Q: The target is a pterin-binding domain-containing protein from Aquificaceae: MIEEKDLKEGKEFLILGYESENNPVVQKLKSMGLKEGKRVRILMKNGRVYLLKVDNTRIVIDKNLFQLLKKEVH

The starting binder is an antibody Fv: VH: EVQLQQSGAELVRAGSSVKMSCKASGYSFTNDIMNWVKQRPGQGLEWIGYILVNYGIAKYNEKFKGKTTLTVDKSSSTAYMQLRSLTSEDSAVYFCARDDLTRLGFAMEYWGQGTTLTVSS VL: DISMTQGTSSLSARLGDRVTISCRASQDIDKSVNWYQQKPDGTVSLLIYYASNLHSGVPSRFSGSGSGTDYSLTISTLEQEDIATYFCQQHFREPLTFGGGTKLEIK

The two are predicted to dock like this:
Amino acid sequence: MIEEKDLKEGKEFLILGYESENNPVVQKLKSMGLKEGKRVRILMKNGRVYLLKVDNTRIVIDKNLFQLLKKEVH
Amino acid sequence: EVQLQQSGAELVRAGSSVKMSCKASGYSFTNDIMNWVKQRPGQGLEWIGYILVNYGIAKYNEKFKGKTTLTVDKSSSTAYMQLRSLTSEDSAVYFCARDDLTRLGFAMEYWGQGTTLTVSS
Amino acid sequence: DISMTQGTSSLSARLGDRVTISCRASQDIDKSVNWYQQKPDGTVSLLIYYASNLHSGVPSRFSGSGSGTDYSLTISTLEQEDIATYFCQQHFREPLTFGGGTKLEIK
Repeated sequence: MIEEKDLKEGKEFLILGYESENNPVVQKLKSMGLKEGKRVRILMKNGRVYLLKVDNTRIVIDKNLFQLLKKEVH
Repeated sequence: EVQLQQSGAELVRAGSSVKMSCKASGYSFTNDIMNWVKQRPGQGLEWIGYILVNYGIAKYNEKFKGKTTLTVDKSSSTAYMQLRSLTSEDSAVYFCARDDLTRLGFAMEYWGQGTTLTVSS
Repeated sequence: DISMTQGTSSLSARLGDRVTISCRASQDIDKSVNWYQQKPDGTVSLLIYYASNLHSGVPSRFSGSGSGTDYSLTISTLEQEDIATYFCQQHFREPLTFGGGTKLEIK
């Protein structure tokens, strides 16, 4: 299980999917651009909040939402 | 219309600190990244860092990380930059520049007029 | 860090000329480049974002192009108010970095 502290600012990952596809929160995250196959860079975090770059956009999500992403680390 | 009004020119002694301001108006001060940029005469532009306004979380260019502190006061829609241990190398014009998280994607869309800092011996 | 090189620091042209200003990145930046104009009074404005998109209110004589490491800003018909210094800036990776600037003057 990947700990939140192992994904530091500047790290990138590929979205492999979500823990549950039926969760309404997952559909919201996808509509914001956090879809399977997207490469994401962590720009900033402070233990509760993540600023993420995906494509040419930025998204702010909390730690709980970040943990719903299945990730492949580079 | 978005406007960024920066504080006036500063003349300060070497070794001291200075705090300059950037007041935003014409929009909601919530989805912003406020950048700070340094321009020395005869030199180009250097990115100092930015602050995620809604959360008060700053990130710095490593070059400026011991020199600079970025803060915000959301109630007055004002961003601040403090420079410490001033030397002649800190004499420059300093800009604030707004980047809207929800719009153009990583563009410093609106710039303040700049604050001139002169550091004297 | 990604360096941005504007090979020409100063450029002279006549009113009505087509002017092209170049910018080269030290690595592929996937069109993650903006162009800014600084007028003689010090005022800075965004012209072009994401390599080729014209910012609102910018005259259509300005355009941007490029990919990979090589990018350019073009003014199709130079006007008096275009006297300024032009900077490219990459946003592919932090720290954000600017080109050295190209000062455009009228002959």

Where do they meet?

A: Mostly along the target's strands and adjoining loops. Heavy CDR-H2 covers a hydrophobic patch of target M44, V49 and V60, CDR-H3 lies against target R58, and the light chain faces target R41, K53 and N56. Numbering is sequential along each chain. All structures and binding outcomes here are computed, not measured.

Q: Would light H91D be a gain or a loss for binding?

A: A predicted loss. This CDR-L3 histidine only grazes target K53 and N56, yet with aspartate no reliable pose emerges. Such slight contact doesn't explain the result.

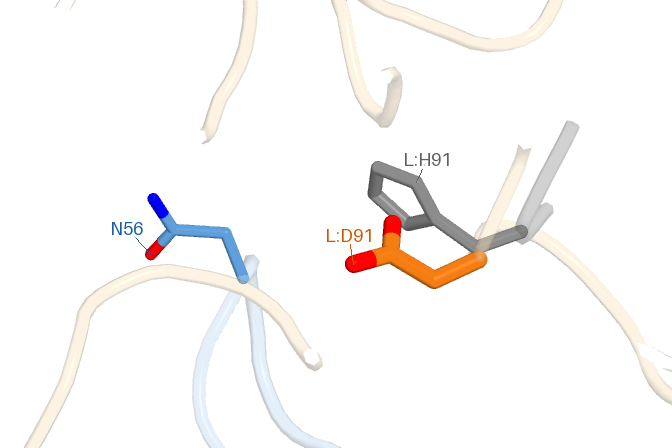
Light H91D near target N56, with the old side chain gray, the new one orange and the target blue. Here and below, any dashes link polar atoms that lie close in one sampled model; the text counts only contacts that most of the models share.

Q: With heavy K59R and L104M, is the mutant a tighter or looser binder?

A: Much looser, by prediction, with no dependable pose. Heavy K59 in CDR-H2 forms a salt bridge with target E9 and a hydrogen bond to the target L43 backbone, while heavy L104 has no steady contact. Arginine's bulkier tip may fit poorly, but neither substitution is isolated.

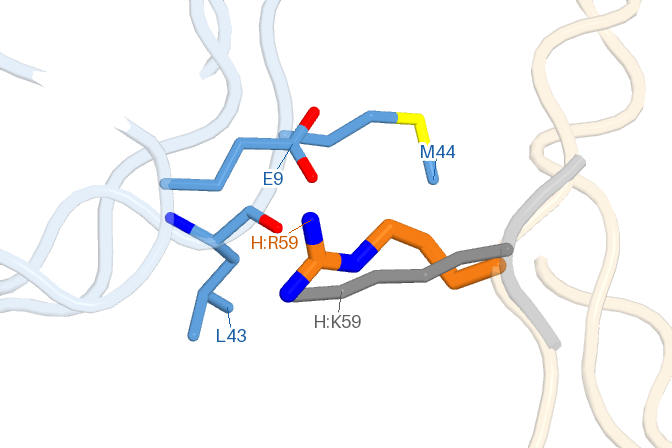
Heavy K59R laid onto the earlier pose, beside target E9, L43 and M44.

Q: Would ordering light S32E with R93Y give me a better binder?

A: Yes, a better one is predicted, and this becomes the template, the best design so far. In CDR-L1, light S32 has no steady contact, whereas glutamate forms a salt bridge with target K53. In CDR-L3, light R93 pairs with target E12 but sits near the positive target R41. Tyrosine gives up that pairing and rests against R41. Both substitutions plausibly suit this basic patch.

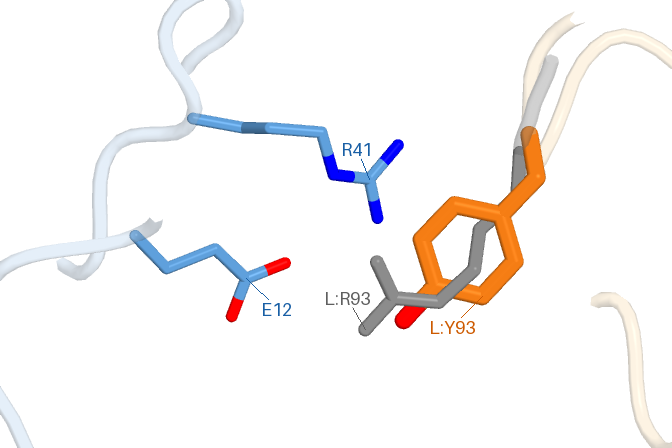
Light R93Y with target E12 and R41.

Q: Is heavy L52V with D100E harmful or helpful?

A: Harmful, the prediction says. Heavy position 52 touches target M44 either way, heavy 100 still only brushes target R58, and heavy L101 picks up target V60. These contacts offer no clear reason for the decline.

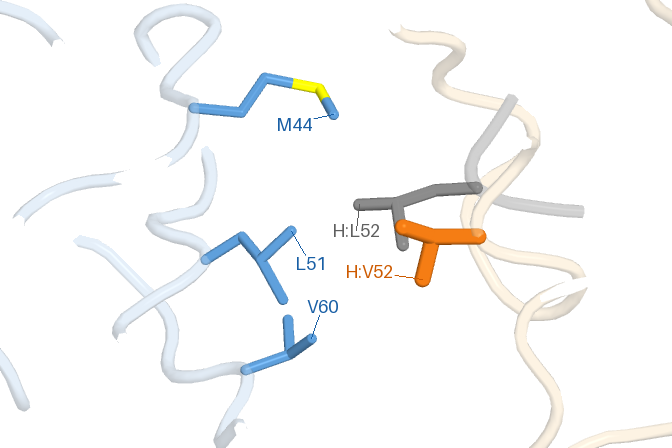
Heavy L52V near target M44, L51 and V60.

Q: Does heavy T102Y bind more tightly than the template?

A: Yes, it is predicted to, and it is carried forward. The CDR-H3 threonine has no steady contact, while tyrosine lightly reaches target M32, R58, I59 and V60. Heavy I57 also gains contact with target V49, so the benefit may be partly indirect.

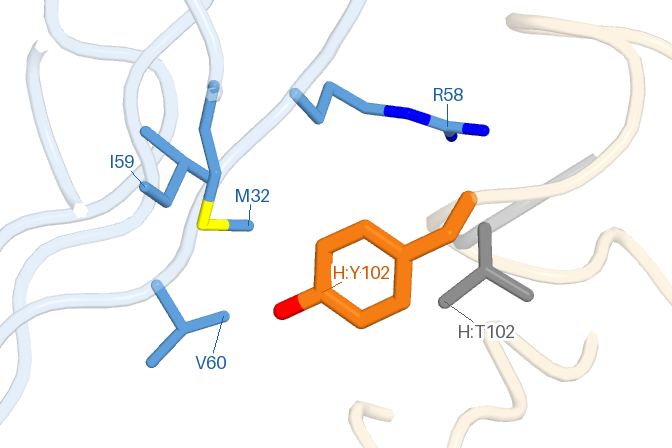
Heavy T102Y beside target M32, R58, I59 and V60.

Q: Are heavy Y55R and light F92W together a gain or a loss?

A: A computed loss. Heavy Y55 in CDR-H2 covers target V49 and V60, but arginine keeps only V49. Light W92 retains the backbone hydrogen bonds to target R41 and K53. Replacing a ring with a charge over hydrophobic residues is the likelier cause, though unproven.

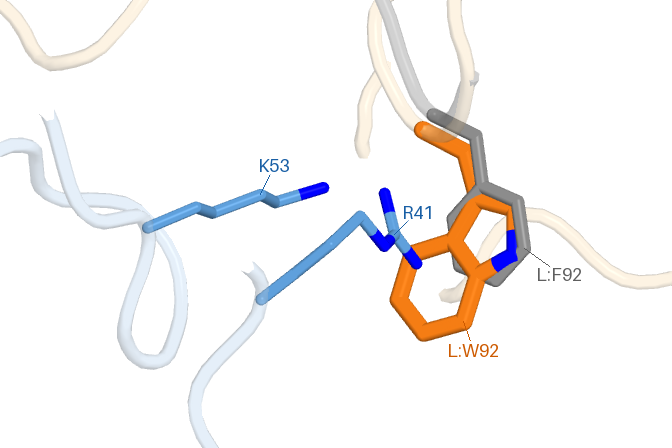
Light F92W with target R41 and K53.

Q: Tighter or looser with heavy D99S and G105D?

A: Far looser in the prediction, which finds no trustworthy pose. Both CDR-H3 residues hold target R58, heavy D99 by a salt bridge and heavy G105 through its backbone. Serine removes the charge, and aspartate may crowd a spot suited to glycine. Either could be responsible.

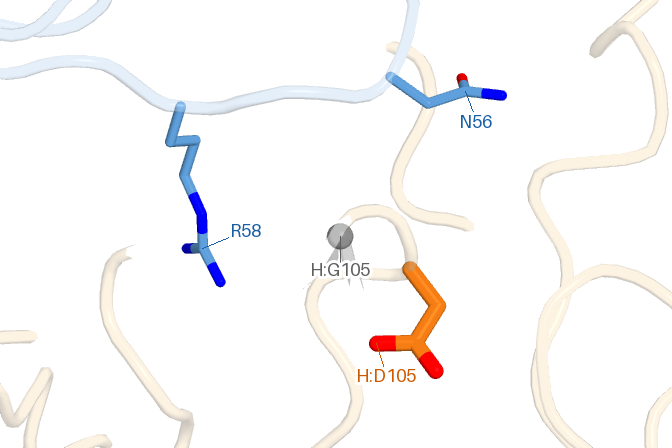
Heavy G105D near target N56 and R58.

Q: Would heavy I57M with F106I give me a better binder?

A: Yes, a better one is expected, and both enter the template. In CDR-H2, flexible methionine adds target K45 to isoleucine's contacts with M44, N46 and V49. In CDR-H3, heavy I106 keeps target K53, N56 and R58 but releases T57. Heavy L52 now meets target V60, heavy Y102 hydrogen-bonds to V60's backbone, and light E32 reaches target N56, although light F92 loses its bond to target K53. The interface seems to resettle, and neither substitution can claim sole credit.

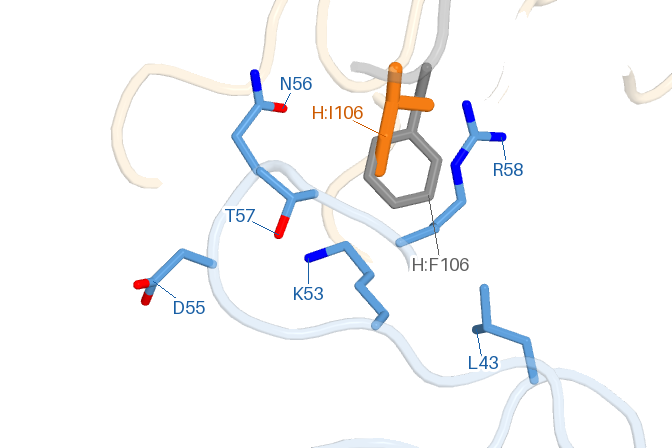
Heavy F106I among target K53, N56, T57 and R58.

Q: Is heavy M57E with D99F helpful or harmful?

A: Harmful, as modelled. Heavy E57 gains a hydrogen bond to target N46 and a salt bridge with target R48, but drops K45 and V49. Heavy F99 merely skims target R58, and heavy G105 loses its bond there. The new polar contacts apparently cannot repay the lost packing and R58 pairing.

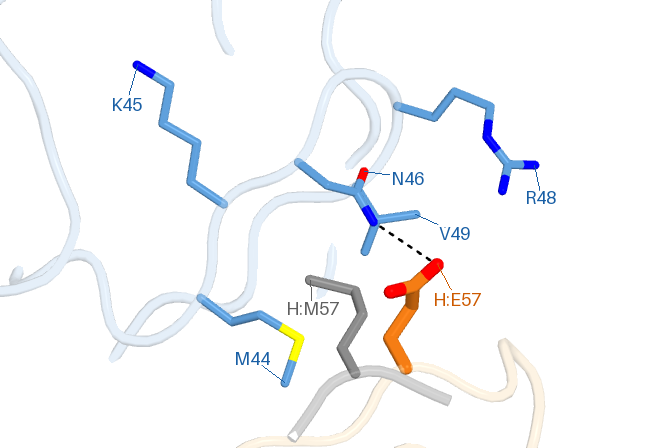
Heavy M57E with target M44, N46, R48 and V49.

Q: Does heavy D100S with light Y50A bind more tightly?

A: No, predicted binding is about the same, so the template stays. Heavy 100 loses a faint touch on target R58, and light 50 in CDR-L2 mostly withdraws from target N56. Both side chains may be dispensable, or new contacts from heavy Y102 and I106 to target I59 and T57 may compensate.

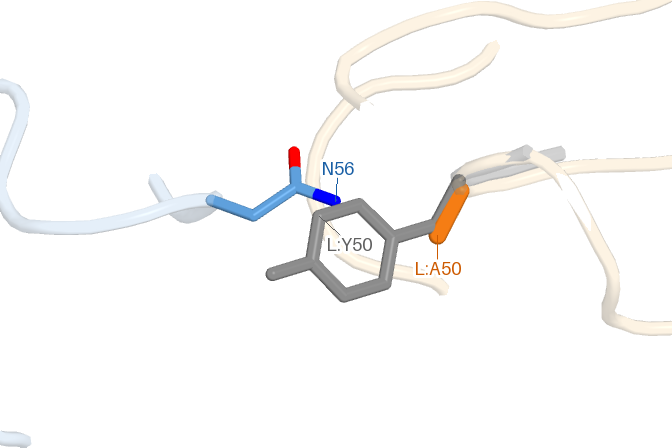
Light Y50A beside target N56.

Q: Would heavy A58V with L104N be a gain or a loss?

A: A loss is predicted. Heavy 58 remains at the fringe of target M44, and heavy 104 loses its slight contact with target N56. Heavy K59 regains target E9, but the hydrogen bonds from heavy Y102 and G105 disappear, suggesting that CDR-H3 shifts.

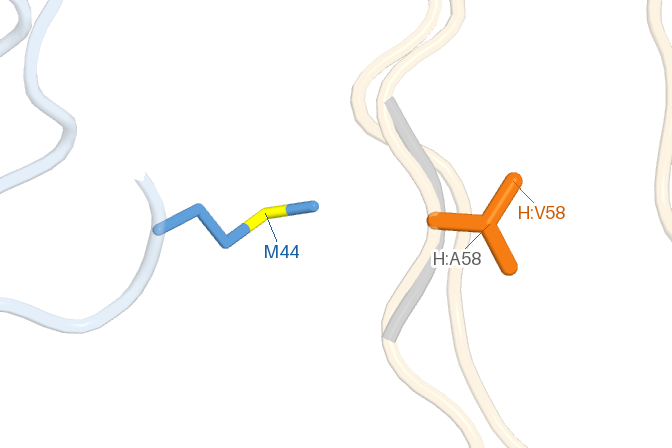
Heavy A58V near target M44.

Q: Is heavy L101E tighter or looser?

A: Looser, as computed. This CDR-H3 leucine lies against target R58, while glutamate only grazes T57 and R58 and forms no salt bridge. The heavy Y102 and G105 hydrogen bonds go too. Nonpolar packing seems to serve better here than another negative charge.

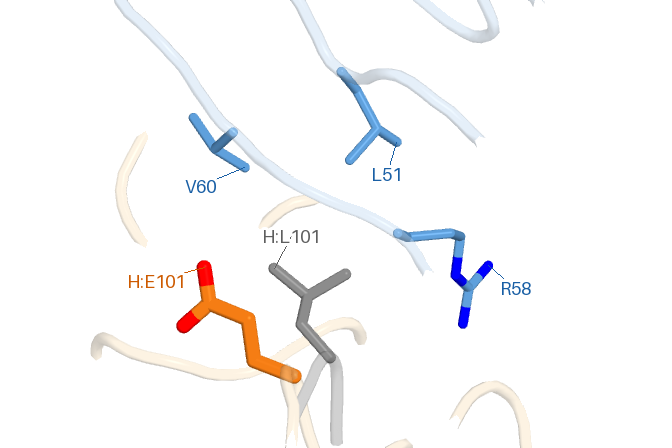
Heavy L101E with target L51, R58 and V60.

Q: Should I order heavy R103I with M108L for better binding?

A: No, worse binding is expected. Neither CDR-H3 position steadily touches the target, before or after. Heavy Y102 loses its hydrogen bond to target V60, so an effect on loop shape is possible.

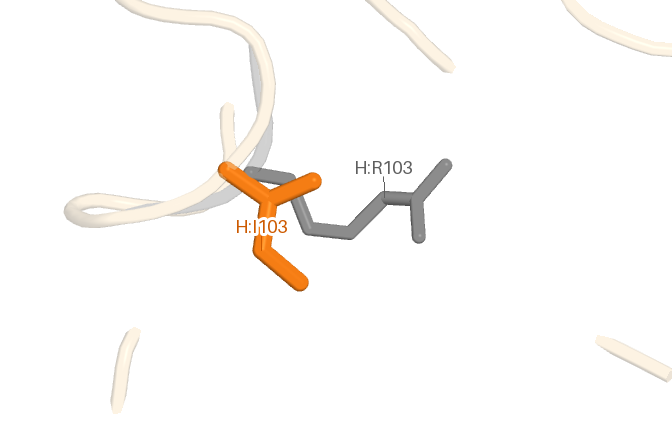
Heavy R103I, with no target residue close enough to draw.

Q: Is heavy Y102S harmful or helpful?

A: Neither, by prediction, and tyrosine stays. Serine loses the hydrogen bond to target V60 and has no steady contact, so that bond looks dispensable. The contacts don't explain why tyrosine beats threonine in the earlier template yet only matches serine in this one.

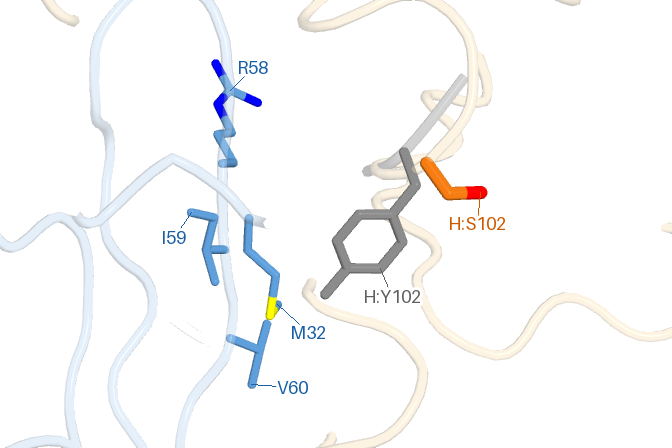
Heavy Y102S near target M32, R58, I59 and V60.

Q: Does light D30S with F92D bind more tightly?

A: No, about as tightly in the prediction, leaving the template unchanged. Light 30 in CDR-L1 has no steady contact either way. Light D92 keeps the backbone bond to target R41 and adds a salt bridge with target K53. Light E32 already pairs with that lysine, which may limit the benefit.

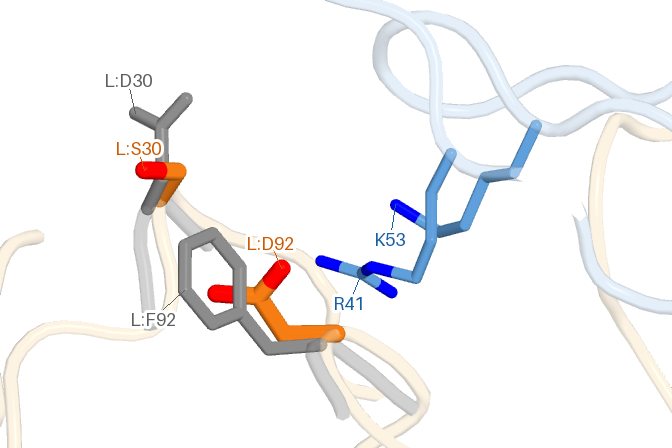
Light F92D and D30S with target R41 and K53.

Q: Is heavy R103I with light F92D a gain or a loss?

A: A modelled loss. Light D92 forms salt bridges with target R41 and K53, but light E32 leaves target N56 and heavy Y102 loses its bond to target V60. Heavy I103 still has no steady contact. It appears in two poorer mutants, making it the suspect, though it is never tested alone.

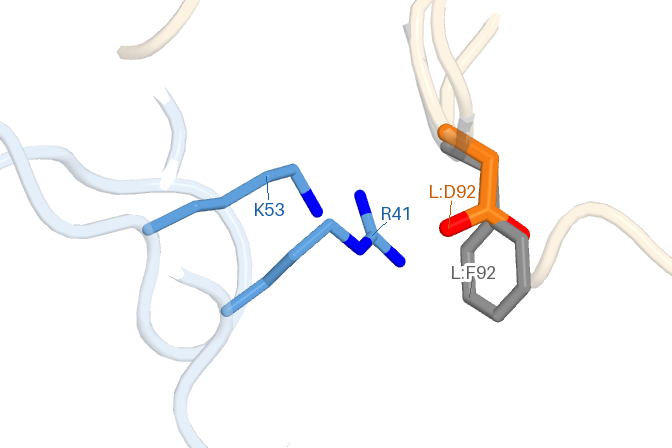
Light F92D beside target R41 and K53.

Q: Which design is best overall?

A: The one carrying heavy I57M, T102Y and F106I with light S32E and R93Y. It is predicted to bind far better than the start, with a confidently modelled interface: VH: EVQLQQSGAELVRAGSSVKMSCKASGYSFTNDIMNWVKQRPGQGLEWIGYILVNYGMAKYNEKFKGKTTLTVDKSSSTAYMQLRSLTSEDSAVYFCARDDLYRLGIAMEYWGQGTTLTVSS VL: DISMTQGTSSLSARLGDRVTISCRASQDIDKEVNWYQQKPDGTVSLLIYYASNLHSGVPSRFSGSGSGTDYSLTISTLEQEDIATYFCQQHFYEPLTFGGGTKLEIK

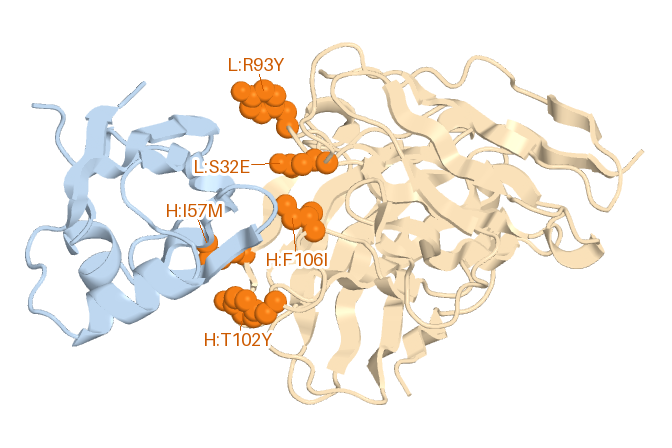
The final complex, target pale blue and binder pale orange, with side chains that differ from the start as orange spheres.

Q: What does this target want from a binder?

A: The predictions favor hydrophobic and aromatic cover over target M44, V49 and V60, supplied by heavy Y50, L52, Y55 and M57, with heavy K59 bonding to the target L43 backbone. Around target R58, they favor an acid at heavy 99, glycine at heavy 105 and nonpolar side chains at heavy 101 and 106. On the light chain, they favor E32 opposite target K53, an uncharged ring at 93 against target R41, and H91, which hydrogen-bonds to target N56 in the final design.

They disfavor acids at light 91 and heavy 101. Less certainly, since the substitutions come in pairs, they disfavor charge at heavy 55 or 57, arginine at heavy 59, and replacing heavy D99 or R103. Extra salt bridges do not reliably improve predicted binding, and even CDR-H3 residues that stay clear of the target can matter.